# An antibody interface on a RelE/ParE family toxin

The target is a RelE/ParE family toxin from a type II toxin-antitoxin system of Chlorobium. Its site combines an N-terminal strand with neighbouring helices that carry hydrophobic and acidic side chains. The binder is an antibody Fv. All structures and changes in binding are predictions, not measurements.

Target sequence: MKYRIVSLAAEDLAGAVNYYEAQRAGLGSDFLDEFEASLDRICQCPDAWREVSHNHRRHLFRRFPYAVLYYNDGNEIIVSGVMNLRMDPEKQRQRIERM

Starting Fv: VH: QVQLVQSGAEVKKPGSSVKVSCKASGGTFDANRFGWVRQAPGQGLEWVGSVFIMLDYTNYARKFQGRVTITADKSSNIAYMELTSLRFEDTAVYYCARGGSESSGGGGYLPRSGLGVWGQGTTVTVSS VL: QSALTQPPSASGSPGQSVTISCTGTYNDAIHRNSVSWYQQHAGKVPKLMIFEVDKRPSGVPDRFSGSKSGNTASLTVSGLQAEDEADYYCSSGYLFKVYYVFGGGTKLTVL

In silico complex, binder last:
């Protein structure tokens, strides 16, 4: 199944990669590996992952406290966010509602 | 129609540095990935390194780690590759090449693999 | 010592089909269907012929096709023409962390 990444999700991804690379050389690369793996799993089984709001789902990273936010628009997977799960729960909820 | 125009040929001495530029026109610079690929005389293609401009993320082949720096200037749409501590075996044609993502009618980015647009190449000759 | 191994040469007569292989030396060298194939005529810049294993850019003839099975990707050139005589390179890599490798290249001769 094909996918697209919206600008906000690309910004999330860039921010996370820069953050982890600043913590230790190579962690940004590890984060990108997990992101690609998450996309592969989402595209293989789009409906297998937890629904977080109407028509929107999340896929958890294994090694990092992040999730890929996505929905299926009937034609392709739309990656709408790469969300930090340790941020304020209200901000997480607001992010999901704005999707 | 995306075009990549590279800086001119360079003759350098061993131990010096070279910085090759690659100006992109016609297309979206920020959403793109720029790779640097070299080819020594009579040899195959060798990946040097790449930058994903949207992510501000750069990766290098292990062979060049510590000697190469790849940067991009978004305001001028120019990507750069600098190679330091030049050796005779660095004599090659250095290509910049663009992969990328493409906007669809629904917005966002669709990343594509492969380097579809190539600059004309920059010959770097290292001699004493 | 490329992570991708190609035969150094291949040949065929006009009208025949030739297949060029590209085999990874590690389990993930042929990663996530990210294989590309490049054609390079002598003295010219490389041209992308196949991306994402089996997709053709606009303007590439459909007699060029790609496939993958396990850790081996293949480029098939059918209906060989004299103009197909060139060097062919496979490449594989990671889309987001922009790490790439090239095969050593295959010189295709049209007899």
């Amino acid at each position: 199944m094909k996918y697209r990444i919206v600008s906000l999700a690309a910004e999330d991804l860039a921010g996370a990669v820069n953050y982890y690379e600043a913590q230790r050389a190579g962690l940004g690369s590890d984060f990108l590996d997990e992101f690609e793996a998450s996309l592969d799993r989402i595209c293989q089984c789009p409906d297998a992952w937890r629904e977080v709001s109407h028509n929107h789902r999340r896929h958890l990273f294994r090694r990092f406290p992040y999730a890929v936010l996505y929905y299926n628009d009937g034609n392709e997977i739309i990656v709408s966010g790469v969300m930090n799960l340790r941020m304020d729960p209200e901000k997480q909820r607001q992010r999901i509602e704005r999707m | 129609q995306v075009q990549l125009v590279q800086s001119g040929a360079e003759v350098k001495k061993p131990g010096s540095s070279v910085k090759v530029s690659c100006k992109a026109s016609g297309g979206t610079f920020d959403a793109n990935r720029f790779g640097w690929v070299r080819q020594a005389p009579g040899q195959g293609l060798e990946w040097v390194g790449s930058v994903f401009i949207m992510l501000d993320y750069t990766n290098y082949a292990r062979k060049f780690q510590g000697r190469v720096t790849i940067t991009a200037d978004k305001s001028s749409n120019i990507a750069y590759m600098e190679l330091t501590s030049l050796r005779f075996e660095d004599t090659a044609v250095y290509y910049c090449a663009r992969g990328g993502s493409e906007s669809s009618g629904g917005g966002g980015y669709l990343p594509r693999s492969g380097l579809g647009v190539w600059g004309q190449g920059t010959t770097v000759t290292v001699s004493s | 010592q490329s992570a991708l191994t190609q035969p150094p040469s291949a040949s065929g007569s006009p009208g025949q089909s030739v297949t060029i292989s590209c085999t990874g030396t590690y389990n993930d060298a042929i990663h996530r269907n990210s294989v590309s194939w490049y054609q390079q005529h002598a003295g010219k810049v490389p041209k992308l012929m196949i991306f994402e294993v089996d997709k053709r850019p606009s303007g590439v003839p459909d007699r060029f096709s790609g496939s993958k099975s396990g850790n081996t990707a293949s480029l098939t050139v059918s209906g060989l023409q004299a103009e197909d005589e060139a060097d062919y390179y496979c490449s594989s890599g990671y889309l987001f962390k922009v790490y790439y490798v090239f095969g050593g290249g295959t010189k295709l001769t049209v007899l």

Numbering is sequential along each chain, not by an antibody scheme. Binder residues are marked heavy or light; all others are the toxin's.

## Around the strand and helices

Round 1 changes heavy Leu55 to Tyr, light Arg32 to His and light Phe96 to Ile, and computed binding goes down sharply. Originally, heavy Leu55 rests on Leu13 and Ala14, light Arg32 forms a salt bridge with Asp40, and light Phe96 nestles among Tyr3, Ile5, Phe35, Glu36 and Leu39. The variant cannot be placed reliably, and no single replacement can be blamed. The starting design remains the running best.

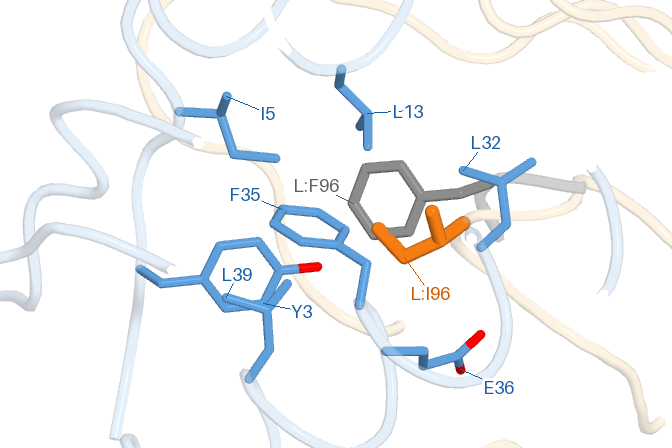
Light Phe96 to Ile near Tyr3, Phe35 and Leu39, with the old side chain gray, the new one orange and toxin residues blue. In every panel, a dashed line is a polar contact in that particular model; the text goes by what most predictions agree on, which may be fewer bonds.

In round 2, heavy Pro111 to Phe and light Tyr94 to Ser send computed binding up. In CDR-H3, proline's contact with Tyr3 gives way to a phenyl ring against Ile5. In CDR-L3, serine hydrogen-bonds to Glu36, which the tyrosine only grazed. Either the hydrophobic contact or the polar one could account for the gain, and both replacements are kept.

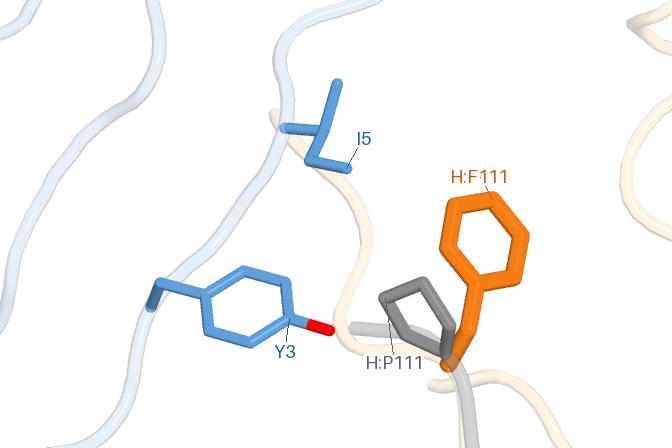
Heavy Pro111 to Phe beside Tyr3 and Ile5.

Round 3 combines heavy Met54 to Leu, heavy Leu55 to Asn and light Lys97 to Val; computed binding falls steeply. No dependable model results. The replacements put at risk the nonpolar contacts of CDR-H2 with Ala10, Leu13 and Ala14, and valine cannot reproduce the lysine's salt bridge to Asp33.

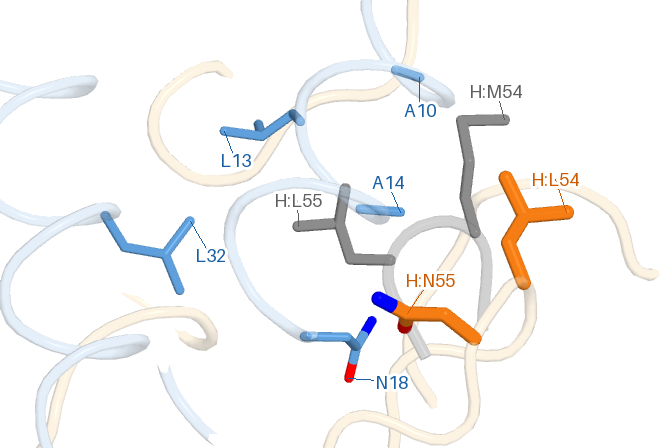
Heavy Met54 to Leu and Leu55 to Asn, overlaid on the earlier pose near Ala10, Leu13 and Ala14.

With heavy Leu55 to Pro alone in round 4, computed binding goes far down. In the running best, the leucine covers Leu13 and Ala14 while its backbone hydrogen-bonds to Asn18. Proline has less reach and may distort the loop, though the variant's placement is too uncertain to tell.

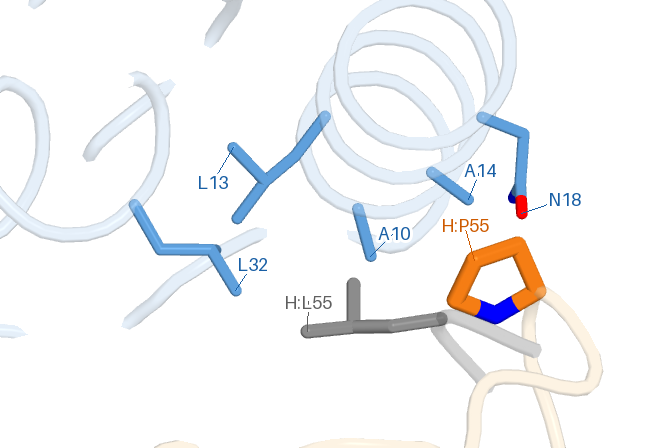
Heavy Leu55 to Pro, overlaid on the earlier pose near Leu13, Ala14 and Asn18.

## CDR-H3 beside Arg4

Round 5 changes heavy Leu110 to Arg, and computed binding goes up. Like the leucine, the arginine lies against Arg4, but it also forms a salt bridge with Glu76. That pairing apparently outweighs the closeness of two positive charges. Arg4 also trades its hydrogen bond to the backbone of heavy Glu102 for bonds to heavy Gly106 and Gly107. The arginine joins the running best.

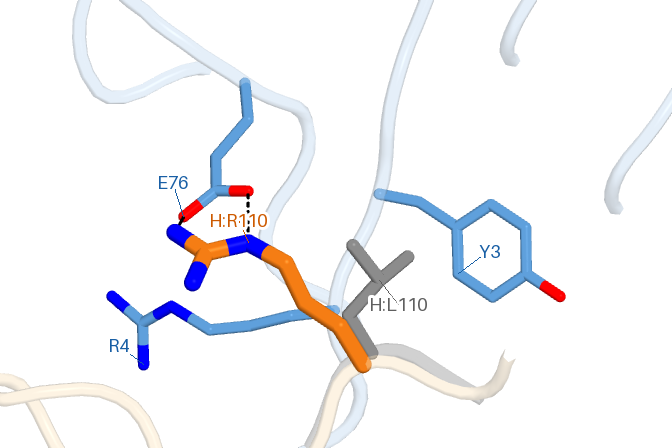
Heavy Leu110 to Arg with Tyr3, Arg4 and Glu76.

## The helices under CDR-H2 and CDR-L3

Heavy Leu55 to Met and heavy Tyr57 to Arg, in round 6, take computed binding down sharply. Methionine still meets Leu13 and Ala14 and adds Val17. Arginine gains a salt bridge to Glu21 but gives up the tyrosine's contact with Leu32. The ion pair may be poor compensation for an aromatic ring, although the flexible methionine could also be responsible.

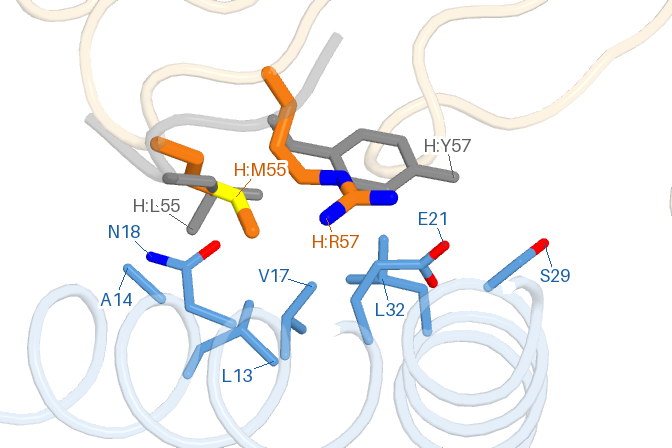
Heavy Leu55 to Met and Tyr57 to Arg near Leu13, Val17, Glu21 and Leu32.

Round 7 pairs heavy Leu55 to Ala with light Leu95 to His, and computed binding drops a long way. Alanine loses Leu13 and only brushes Ala14, while the histidine's backbone gains a hydrogen bond to Glu36. Lost hydrophobic packing is the likelier cause.

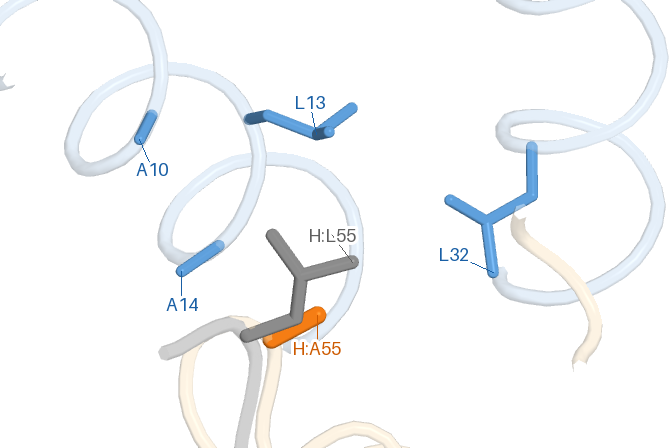
Heavy Leu55 to Ala near Ala10, Leu13 and Ala14.

Round 8 brings heavy Asp56 to His, light Ser94 to Tyr and light Phe96 to Asn. Computed binding goes down heavily, and no trustworthy arrangement emerges. The aspartate had only skimmed Asn18, so suspicion falls more on the light chain, which loses the serine that bonded to Glu36 and offers a small amide to a largely hydrophobic patch.

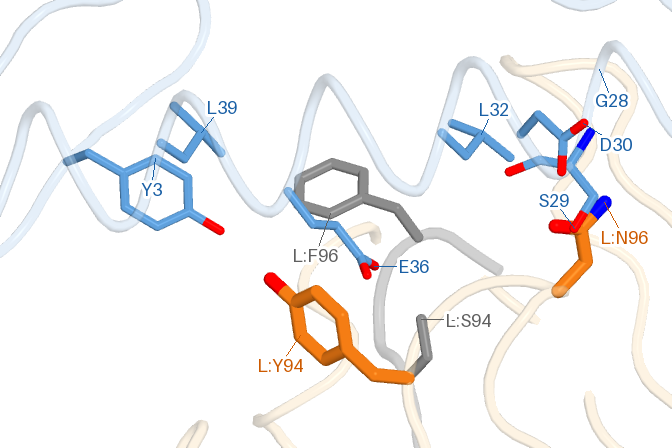
Light Phe96 to Asn and Ser94 to Tyr, overlaid on the earlier pose near Tyr3, Glu36 and Leu39.

## The heavy loops, from strand to helix

In round 9, heavy Tyr109 to Leu and heavy Arg110 to Gln bring computed binding down. The main-chain hydrogen bond between heavy position 109 and Ile5 survives. Glutamine engages Tyr3 but loses Arg4 and the Glu76 salt bridge. This fits a role for that bridge, though removing the tyrosine ring may also contribute.

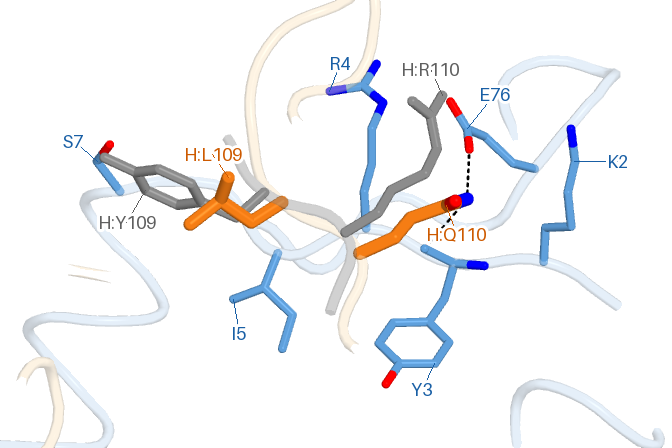
Heavy Tyr109 to Leu and Arg110 to Gln near Tyr3, Arg4, Ile5 and Glu76.

Round 10 tests heavy Leu55 to Phe alone, and computed binding goes far down. The ring keeps Leu13 and Ala14 and adds Ala10, but neighbouring heavy Tyr57 loses Val17. Extra bulk here seems to disturb how the loop sits on the helix.

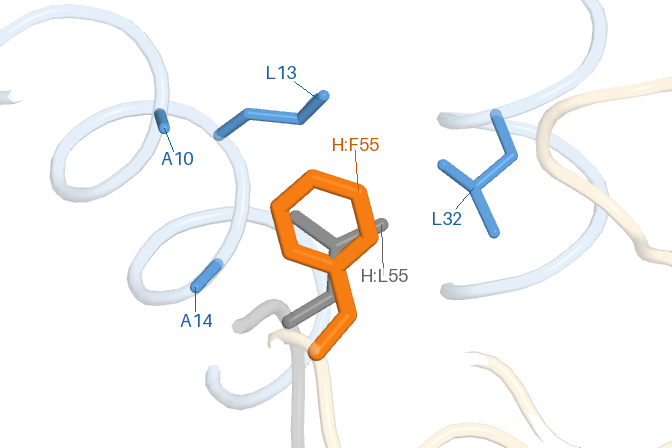
Heavy Leu55 to Phe beside Ala10, Leu13 and Ala14.

With heavy Tyr57 to Trp, heavy Gly108 to Glu and light Leu95 to Val in round 11, computed binding goes up. The broader indole retains Val17 and Leu32 and extends over Glu21, Gly28 and Ser29; glycine's lack of a side chain plausibly leaves it room. Heavy Glu108 settles against Arg4, and the backbone hydrogen bonds of heavy Gly106 and Gly107 to Arg4 give way to bonds between heavy Gly107 and Ser7. Light position 95 stays peripheral. All three replacements are carried forward, their separate shares unknown.

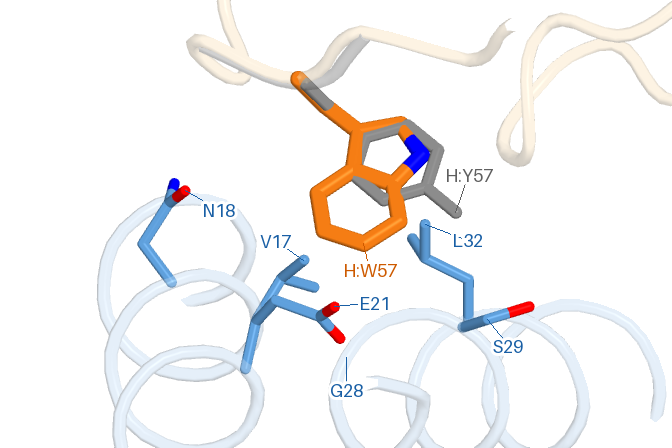
Heavy Tyr57 to Trp with Val17, Glu21, Gly28, Ser29 and Leu32.

## The surface from Leu13 to Leu39

Round 12 changes heavy Trp57 to Ser and light Phe96 to Trp; computed binding goes down steeply. Serine makes no lasting contact, and heavy Leu55 loses its bond to Asn18. Light Trp96 keeps the phenylalanine's partners, adding Leu13 and a hydrogen bond to Tyr3, so the missing heavy-chain indole is the more plausible cause.

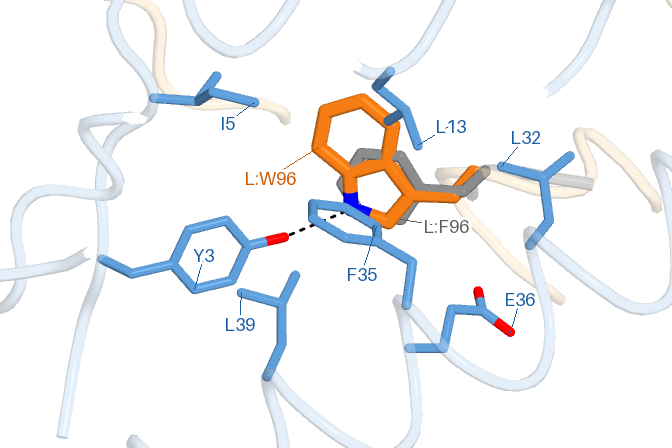
Light Phe96 to Trp among Tyr3, Ile5, Leu13 and Phe35.

Light Phe96 to Leu, alone in round 13, sends computed binding far down. Leucine holds Phe35 and Glu36 but no longer reaches Tyr3, Ile5 or Leu39, and light His31 loses a hydrogen bond to Glu36. Hydrophobicity seems insufficient without the span of a ring.

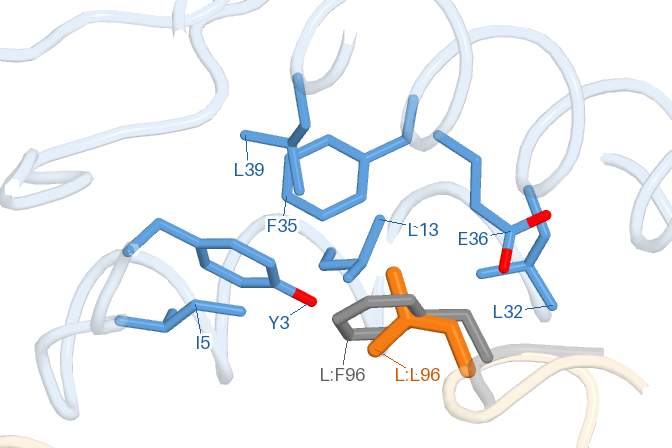
Light Phe96 to Leu among Tyr3, Ile5, Phe35 and Leu39.

Round 14 joins heavy Trp57 to Arg with light Phe96 to Asn, and computed binding falls sharply. The complex cannot be modelled with confidence. Polar side chains replace the rings that covered Val17 and Leu32 on one side and Ile5 and Phe35 on the other, probably weakening both anchors.

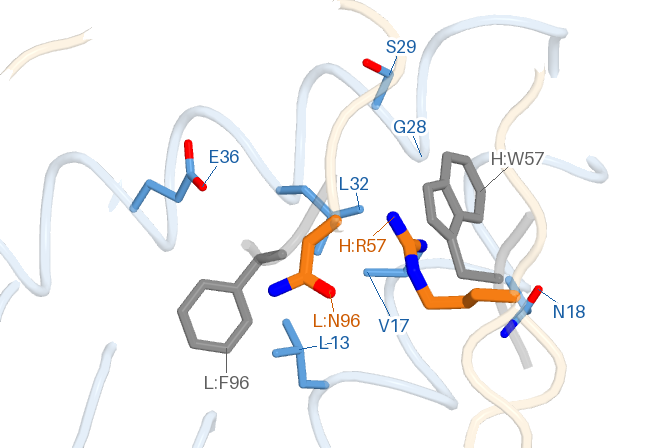
Heavy Trp57 to Arg and light Phe96 to Asn, overlaid on the earlier pose near Val17, Leu32 and Glu36.

After light Ser94 to Arg and light Phe96 to Tyr in round 15, computed binding is about level. Arginine forms salt bridges with Asp33 and Glu36. Tyrosine keeps most of the ring's contacts, exchanges Ile5 for Leu13 and hydrogen-bonds to Tyr3. Light His31 and Arg32 both let go of Glu36, so gains and losses may cancel. Neither replacement is kept.

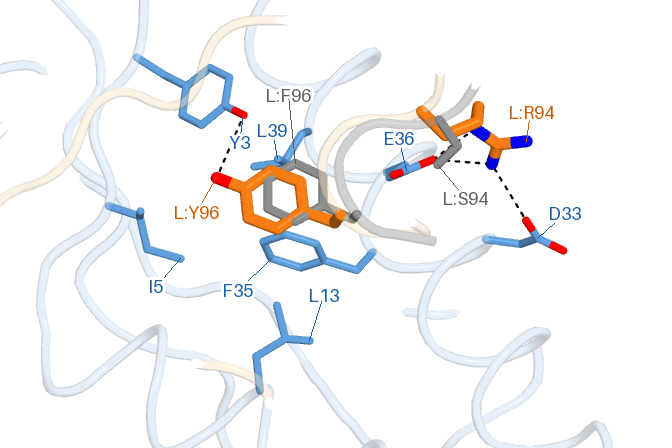
Light Ser94 to Arg and Phe96 to Tyr near Tyr3, Asp33 and Glu36.

Round 16 makes heavy Leu55 to Trp and heavy Ser104 to Thr, and computed binding goes down by a wide margin. Tryptophan touches Ala10 and Ala14 but loses Leu13 and the backbone bond to Asn18. Threonine, like the serine, hardly meets Arg4, which points to a poorly fitting indole.

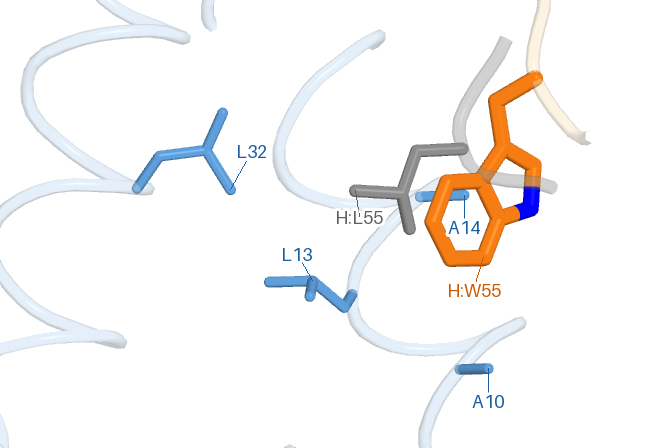
Heavy Leu55 to Trp beside Ala10, Leu13 and Ala14.

## The whole interface

The best design is that of round 11. It carries heavy Trp57, Glu108, Arg110 and Phe111 with light Ser94 and Val95. Its computed binding is far above that of the start, and its interface is predicted with confidence.

Final Fv: VH: QVQLVQSGAEVKKPGSSVKVSCKASGGTFDANRFGWVRQAPGQGLEWVGSVFIMLDWTNYARKFQGRVTITADKSSNIAYMELTSLRFEDTAVYYCARGGSESSGGGEYRFRSGLGVWGQGTTVTVSS VL: QSALTQPPSASGSPGQSVTISCTGTYNDAIHRNSVSWYQQHAGKVPKLMIFEVDKRPSGVPDRFSGSKSGNTASLTVSGLQAEDEADYYCSSGSVFKVYYVFGGGTKLTVL

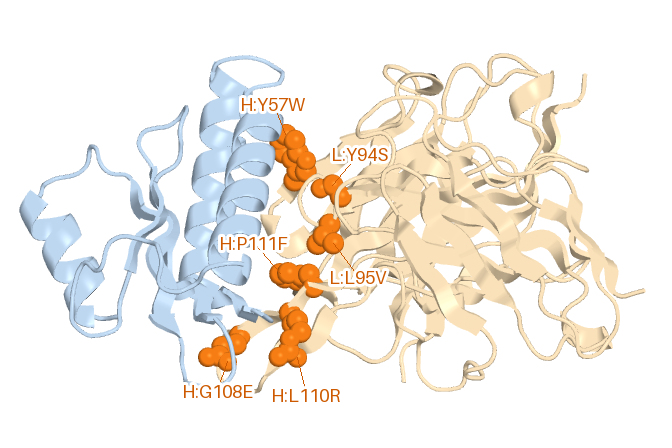
The final complex, with the toxin pale blue, the binder pale orange and side chains that differ from the start as orange spheres.

On the helices, the predictions favor hydrophobic side chains matched in shape to their sites: leucine at heavy 55 against Leu13 and Ala14, a broad aromatic at heavy 57 over Val17 and Leu32, and phenylalanine, or perhaps tyrosine, at light 96 between Tyr3 and Phe35. The acidic Asp33, Glu36 and Asp40 are met by light Lys97, Ser94 and Arg32.

Along the strand, they favor CDR-H3 backbone hydrogen bonds to Ile5 and Ser7, an arginine at heavy 110 that reaches Glu76 and, less certainly, phenylalanine at heavy 111 on Ile5.

They argue against shrinking or enlarging heavy Leu55, and against removing the ring at heavy 57 or light 96. In these models, an added salt bridge does not make up for losing that packing.